User: My target is a bacterial HTH AsnC-type domain-containing protein: MDAIDKKILTILQSRARIKKSEMARELKLPQTTLRERVRRLEESGVIKNYRAVIDPEKIGMAVQALVAITLDRHESSDIRSFEKGIKTIPNIKACYHLSGRFDYMLHVVAKDLQQLGDLVKVGITSLPDFGRCETYLVFSEVESARTWPFEDQNG

The starting nanobody is: QWQLVESGGGLVQAGGSLRLSCTASGFTVSTYDTGWYRQTAGNEREWVAFIFTEGRTVYADSVKGRFTISRDNAKNTVYLQMNSLKPEDTAVYYCAARKASSPFVIEPIKYWGQGTPVTVSS

In silico complex, binder last:
Amino acid sequence: MDAIDKKILTILQSRARIKKSEMARELKLPQTTLRERVRRLEESGVIKNYRAVIDPEKIGMAVQALVAITLDRHESSDIRSFEKGIKTIPNIKACYHLSGRFDYMLHVVAKDLQQLGDLVKVGITSLPDFGRCETYLVFSEVESARTWPFEDQNG
Amino acid sequence: QWQLVESGGGLVQAGGSLRLSCTASGFTVSTYDTGWYRQTAGNEREWVAFIFTEGRTVYADSVKGRFTISRDNAKNTVYLQMNSLKPEDTAVYYCAARKASSPFVIEPIKYWGQGTPVTVSS
């Protein structure tokens, strides 16, 4: 991955719908060269996919929470059964397997506090080898850097 | 010593009804979130219904409208009325109790019953 590819990635991280003609002009590249480079970044998996970022409040998911989980494992436990169960719950946006005192951190969304409570008290606690959990309501998201850092970004 | 004892299981025809009972001894059932799980052979336990200490009830989608959970504090007993039974409801039914807690800190199920088998024939 060279300096030109890094510039392409920098642009696409904030303006994913930019036209190839406009990006080619900004980078001072032939359009055919740009298309080939973008295609290679997509095919190699450097660019994993393109997705819309959706505001959960505007789709009626007014509550977000982080749910920290400790499993109650024994010799016959299969950690994959827990992870499989997580995948069946659509309110779970992300699941991180952690080192430290918790085994997993879930990012969950719900329409209201009652749905969140039901999800946690009944849904999540019913998963295999569930031990205990702690729920942290998200009051707001503090924005951080949106782009991945590259060496020589403005080259 | 604490104990949860289920009763009321058995054989029943599809479309029939059963009432399961879960009687607690050694602790007061109304101070616990109490409910029912079920397990079919070779599968994991799945939740069926819960009654919370404040009296609110929740049901799994698969049983909603057919099953009703209730609590009799004087008898220290929780009931599961199962109507319009289907062969898919065949399972061993377990009573479970968890200390009432906020949605912010959930404790594990503290007490499990021994299970009562329910078979629904077609």

How does it sit on the target?

Advisor: Every structure and outcome here is computed, and none is measured. Numbering is sequential along each chain, without an antibody scheme.

CDR3 runs along a target strand, with binder Phe104 and Ile106 making backbone hydrogen bonds to target Thr135 and Cys133. Binder Trp47 and Phe52 cover Val122 on a target helix, while binder Asp33 and Arg56 form salt bridges with that helix's Lys121 and Asp118.

User: What happens with phenylalanine 50 to valine and arginine 56 to lysine, in CDR2?

Advisor: The pair is predicted to bind far more tightly and becomes the baseline. Position 50 has no stable target contact before or after, and Lys56 only grazes target Asp118, giving up the salt bridge. Binder Glu44 shifts toward target Asp78. These contacts don't explain the gain, and neither mutation can be credited alone.

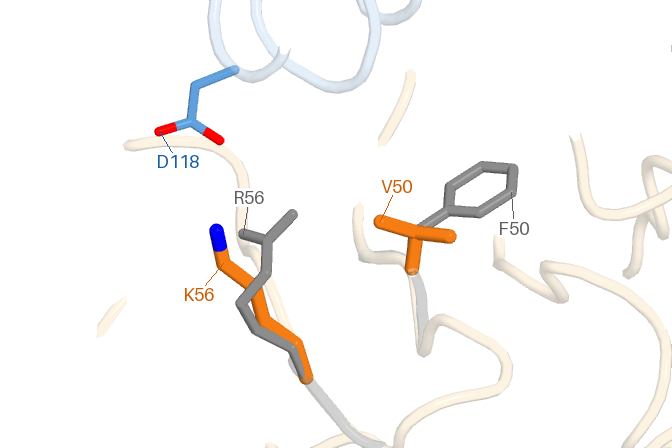
Phenylalanine 50 to valine and arginine 56 to lysine near target Asp118, with the old binder laid onto the new pose, old side chains gray, new ones orange and target residues blue. In every panel, a dashed line is a polar contact in that particular model; the description keeps to bonds found in a majority of the models.

User: And valine 58 to phenylalanine?

Advisor: It comes out ahead in the prediction and is kept. Both versions of this CDR2 residue touch target Val122, but the ring probably covers that hydrophobic side chain more fully.

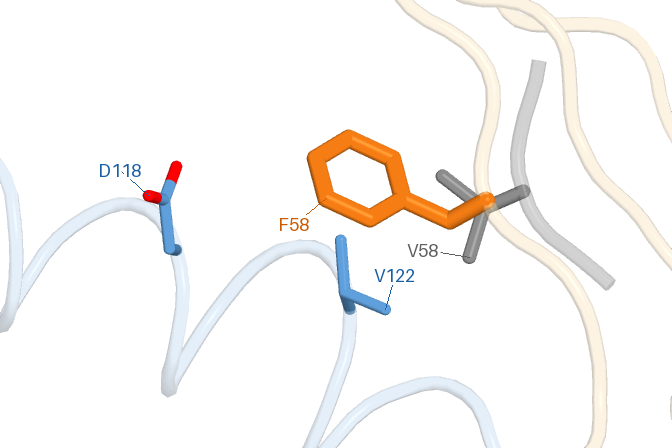
Valine 58 to phenylalanine, with target Asp118 and Val122.

User: What about phenylalanine 58 to tyrosine?

Advisor: The two are level by the score, so Phe58 stays. Tyrosine also rests against target Val122, suggesting that the ring matters and the hydroxyl adds little.

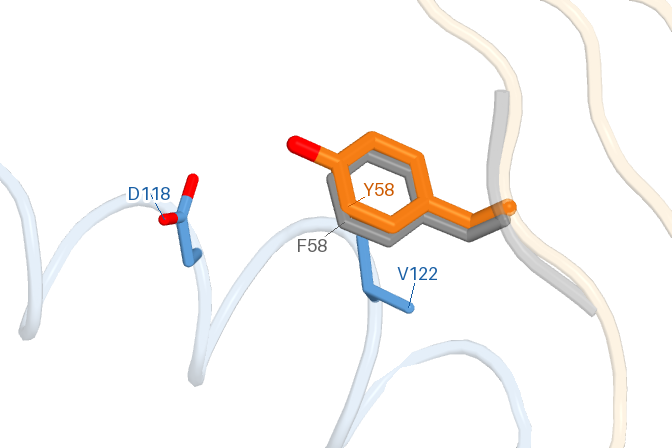
Phenylalanine 58 to tyrosine, with target Asp118 and Val122.

User: Phenylalanine 52 to leucine, with alanine 100 to aspartate?

Advisor: Predicted binding is about the same, and the baseline stands. Leu52 keeps target Val122 but lets go of Lys121, which now forms salt bridges with binder Asp33 and the new Asp100 in CDR3. The added charge pairing brings no net gain.

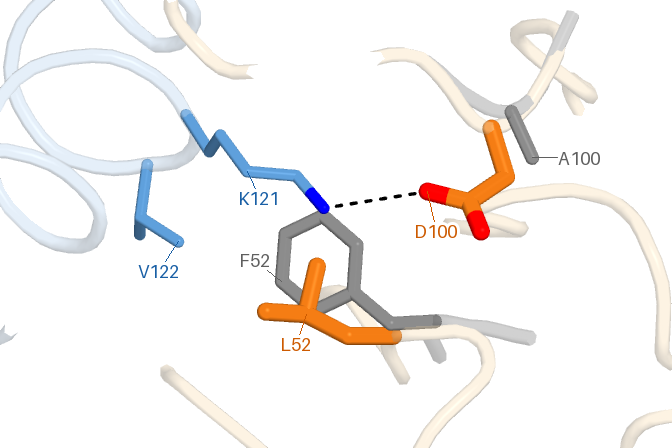
Phenylalanine 52 to leucine and alanine 100 to aspartate, with target Lys121 and Val122.

User: How does phenylalanine 52 to proline fare?

Advisor: It is expected to hurt and is dropped. Proline loses the ring's packing against target Lys121 and Val122, and may also constrain CDR2. New salt bridges to target Lys121 and Asp118 apparently cannot compensate.

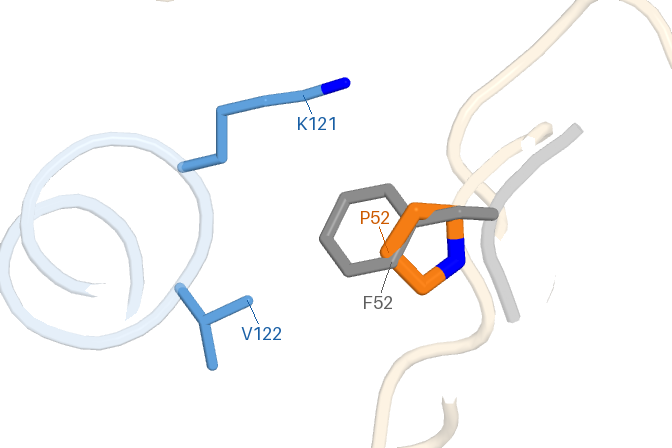
Phenylalanine 52 to proline, with target Lys121 and Val122.

User: Isoleucine 106 to valine, in CDR3?

Advisor: The prediction is essentially unchanged, so Ile106 remains. The shorter valine no longer reaches target Val120 and Thr125, but still meets Phe130 and Cys133 and keeps the backbone hydrogen bond, which may be enough.

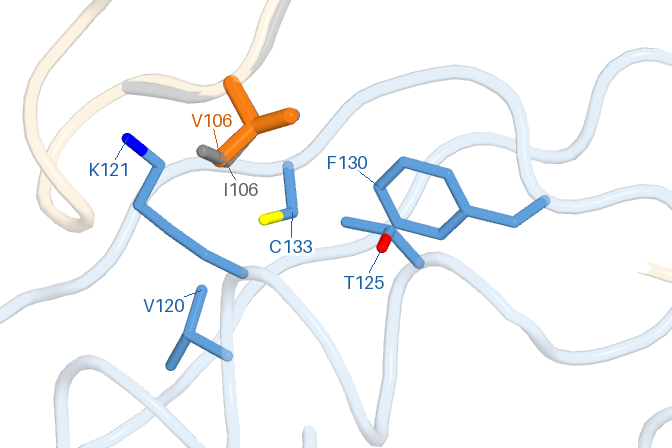
Isoleucine 106 to valine, with target Val120, Thr125, Phe130 and Cys133.

User: What of phenylalanine 58 to valine, phenylalanine 104 to tryptophan and glutamate 107 to arginine together?

Advisor: This trial is inferior by the score and is set aside. Trp104 keeps the strand contacts and adds target Leu116. Arg107 loses glutamate's salt bridge to target Arg132, replacing an opposite charge with a like one. Val58 undoes an earlier gain, so the effects of the other mutations are uncertain.

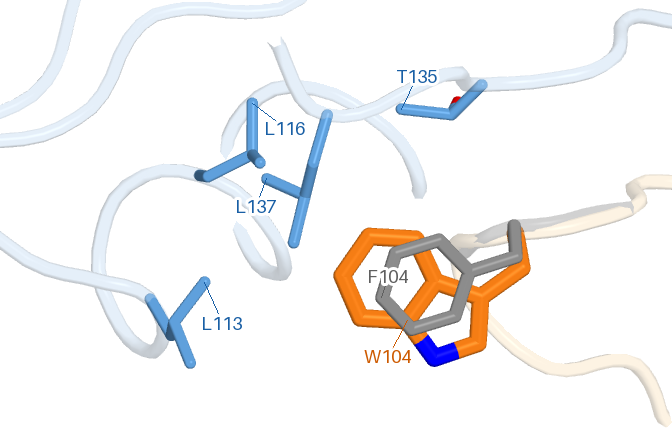
Phenylalanine 104 to tryptophan, with target Leu116, Thr135 and Leu137.

User: Valine 105 to isoleucine, plus proline 108 to glutamine?

Advisor: They come out far behind in the prediction and are discarded. In the baseline, Val105 only brushes the target strand, while Pro108 lies against target Arg132. The variant cannot be placed reliably, so its contacts are unknown. Losing proline might loosen CDR3, but the trial doesn't isolate that.

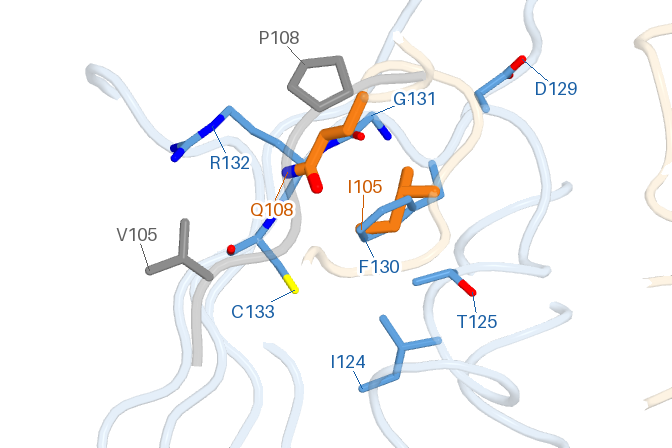
Valine 105 to isoleucine and proline 108 to glutamine, laid onto the earlier design's pose, with target Gly131, Arg132 and Cys133.

User: And arginine 98 to methionine?

Advisor: This mutation is predicted to bind much more weakly, so Arg98 stays. From CDR3, the arginine leans on target Phe130 and hydrogen-bonds to the backbone of Gly131. Methionine's side chain cannot donate that bond, which may be why no dependable binding arrangement emerges.

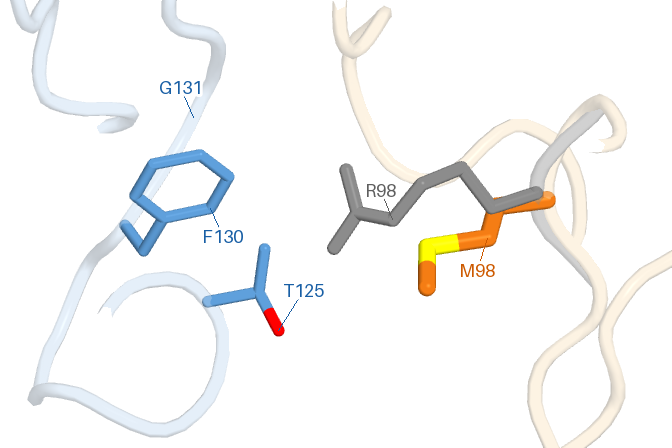
Arginine 98 to methionine, with target Thr125, Phe130 and Gly131.

User: How about phenylalanine 52 to asparagine, serine 101 to aspartate and proline 103 to leucine?

Advisor: The combination is expected to hurt badly, and the baseline holds. Asn52 loses target Lys121 and Val122, while Asp101, like serine, only skims Lys121. Leu103 keeps its backbone bond to target Thr135 but loses proline's fit against Gly117 and Val120. Reduced helix packing is a plausible cause, though no single mutation can be blamed.

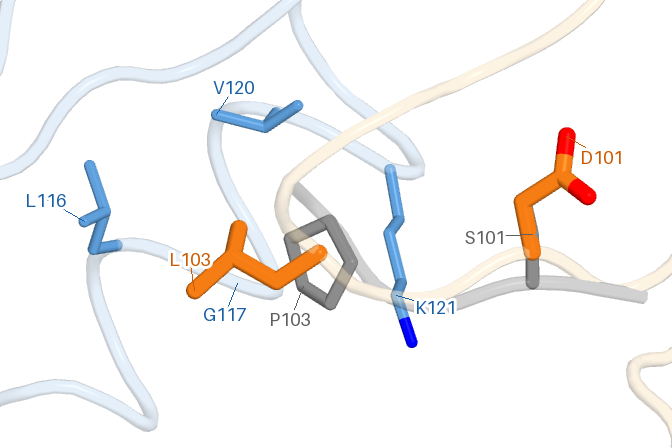
Proline 103 to leucine and serine 101 to aspartate, with target Gly117, Val120 and Lys121.

User: Phenylalanine 58 to valine, with arginine 98 to glutamine?

Advisor: By the score this is far inferior, and neither is kept. There is no trustworthy placement to inspect. The ring over target Val122 is gone, and glutamine may be too short to replace arginine at target Phe130 and Gly131. That fits the methionine result, though both mutations could contribute.

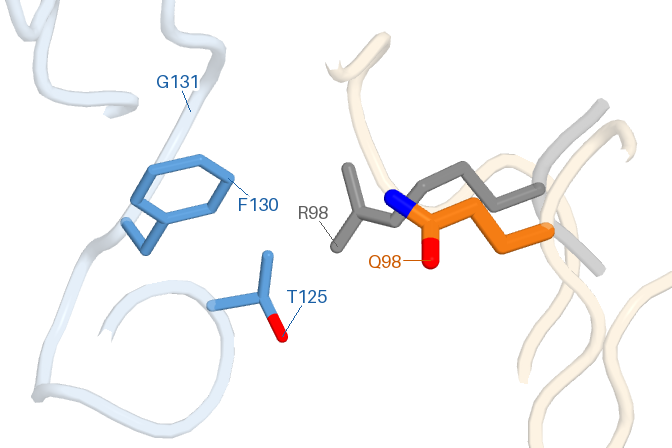
Arginine 98 to glutamine, with target Thr125, Phe130 and Gly131.

User: What about threonine 34 to isoleucine, phenylalanine 52 to leucine and lysine 56 to arginine?

Advisor: Together they are predicted to bind more tightly, and all enter the baseline. Arg56 restores the salt bridge to target Asp118, and Leu52 holds Val122 while releasing Lys121. Position 34, in CDR1, has no lasting target contact either way. The salt bridge may help, but an indirect effect of Ile34 is also possible.

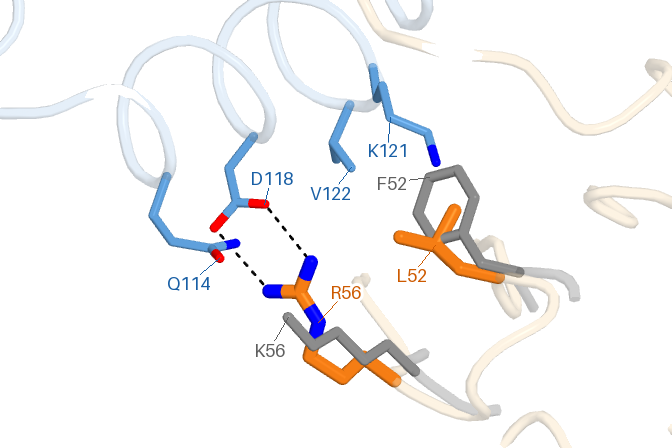
Phenylalanine 52 to leucine and lysine 56 to arginine, with target Asp118, Lys121 and Val122.

User: Phenylalanine 58 to isoleucine and phenylalanine 104 to isoleucine?

Advisor: The prediction puts this pair far behind, so both rings stay. Ile104 keeps the backbone bond but loses the packing against target Thr135 and Leu137. Ile58 still touches target Val122, though binder Trp47 no longer does. Hydrophobicity alone seems insufficient at one or both positions.

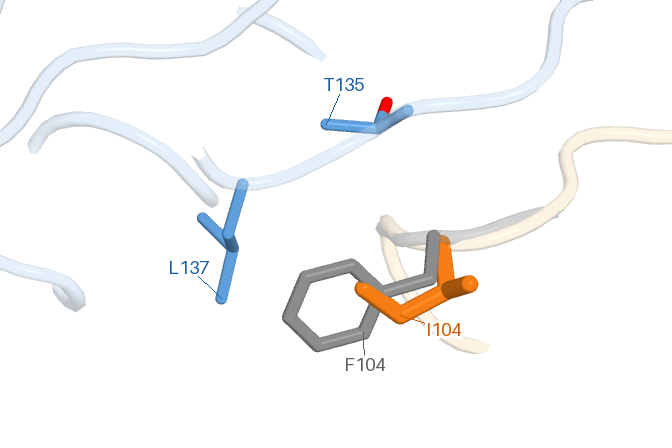
Phenylalanine 104 to isoleucine, with target Thr135 and Leu137.

User: And valine 105 to phenylalanine?

Advisor: It is expected to make little difference and isn't adopted. Where valine hardly meets the strand, the ring reaches target Glu134, but binder Glu107 loses its salt bridge to target Arg132. The changes may cancel.

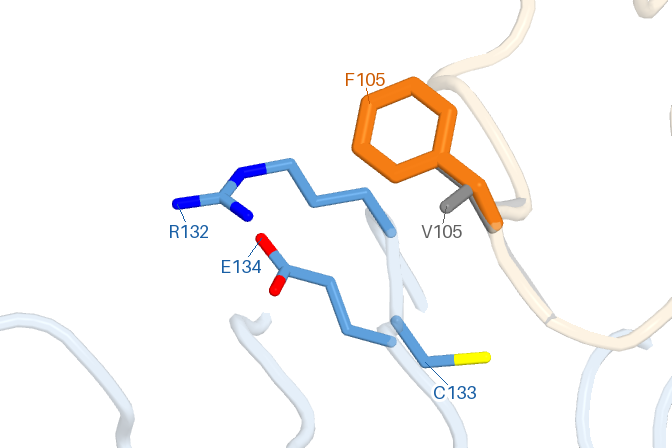
Valine 105 to phenylalanine, with target Arg132, Cys133 and Glu134.

User: Glutamate 54 to aspartate, with phenylalanine 58 to asparagine?

Advisor: This variant is predicted to bind more weakly and is dropped. Neither residue at position 54 engages the target steadily. Asn58 still meets target Val122, but binder Trp47 loses it. A small polar side chain probably covers that spot poorly, although this trial doesn't separate the mutations.

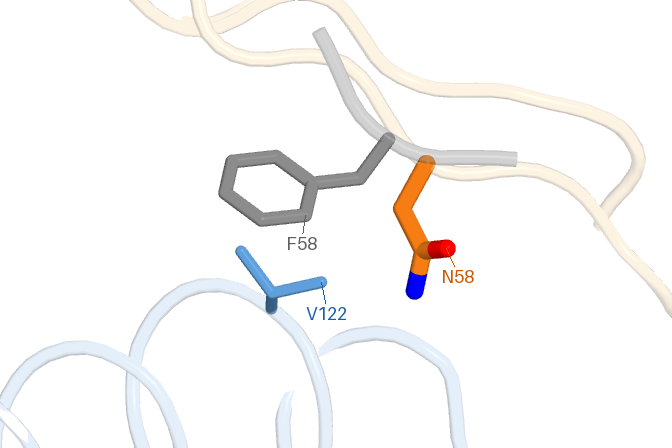
Phenylalanine 58 to asparagine, with target Val122.

User: What does isoleucine 106 to phenylalanine do?

Advisor: It is far inferior by the score, so Ile106 stays. The ring keeps target Val120 and Cys133 but trades Phe130 for Lys121 and Thr125. Meanwhile, binder Pro103 loses target Val120, Lys121 and its hydrogen bond to Thr135. Since valine is tolerated here, the likely problem is excess bulk displacing the loop.

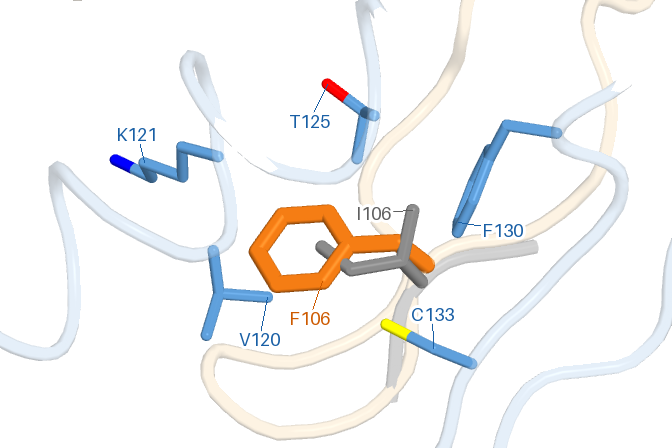
Isoleucine 106 to phenylalanine, with target Val120, Lys121, Thr125, Phe130 and Cys133.

User: Which design is best overall, and what does this target want?

Advisor: The best by prediction is: QWQLVESGGGLVQAGGSLRLSCTASGFTVSTYDIGWYRQTAGNEREWVAVILTEGRTFYADSVKGRFTISRDNAKNTVYLQMNSLKPEDTAVYYCAARKASSPFVIEPIKYWGQGTPVTVSS

It carries threonine 34 to isoleucine, phenylalanine 50 to valine, phenylalanine 52 to leucine and valine 58 to phenylalanine, with position 56 back to arginine. It is predicted to bind far more tightly than the start, with a confidently modelled interface.

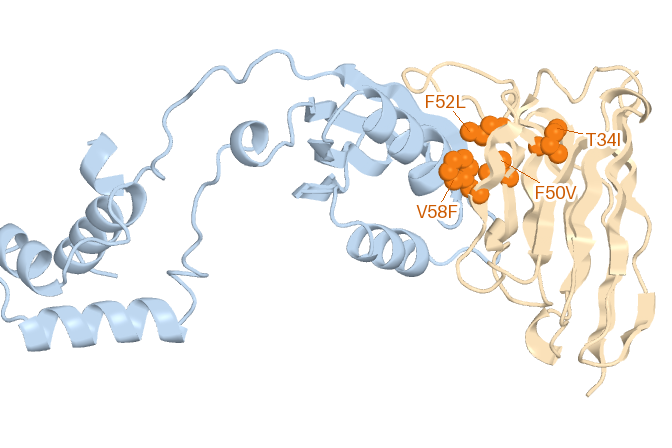
The whole final complex, with the target pale blue, the binder pale orange and side chains that differ from the start as orange spheres.

The predictions favor a hydrophobic cluster around target Val122, made of binder Trp47, Val50, leucine or phenylalanine at 52, and an aromatic ring at 58. Beside it, binder Arg56 pairs with target Asp118.

In CDR3, they favor backbone pairing with the target strand, Phe104 against target Leu137, a modest branched side chain at 106, and Arg98 reaching target Phe130 and Gly131. Binder Pro103, Glu107 and Pro108 also seem worth keeping, though that evidence comes only from combined mutations.

They disfavor replacing Arg98, crowding position 106, and putting proline at 52 or, less certainly, small polar residues at 52 or 58. Extra salt bridges do not appear to make up for lost packing around target Val122.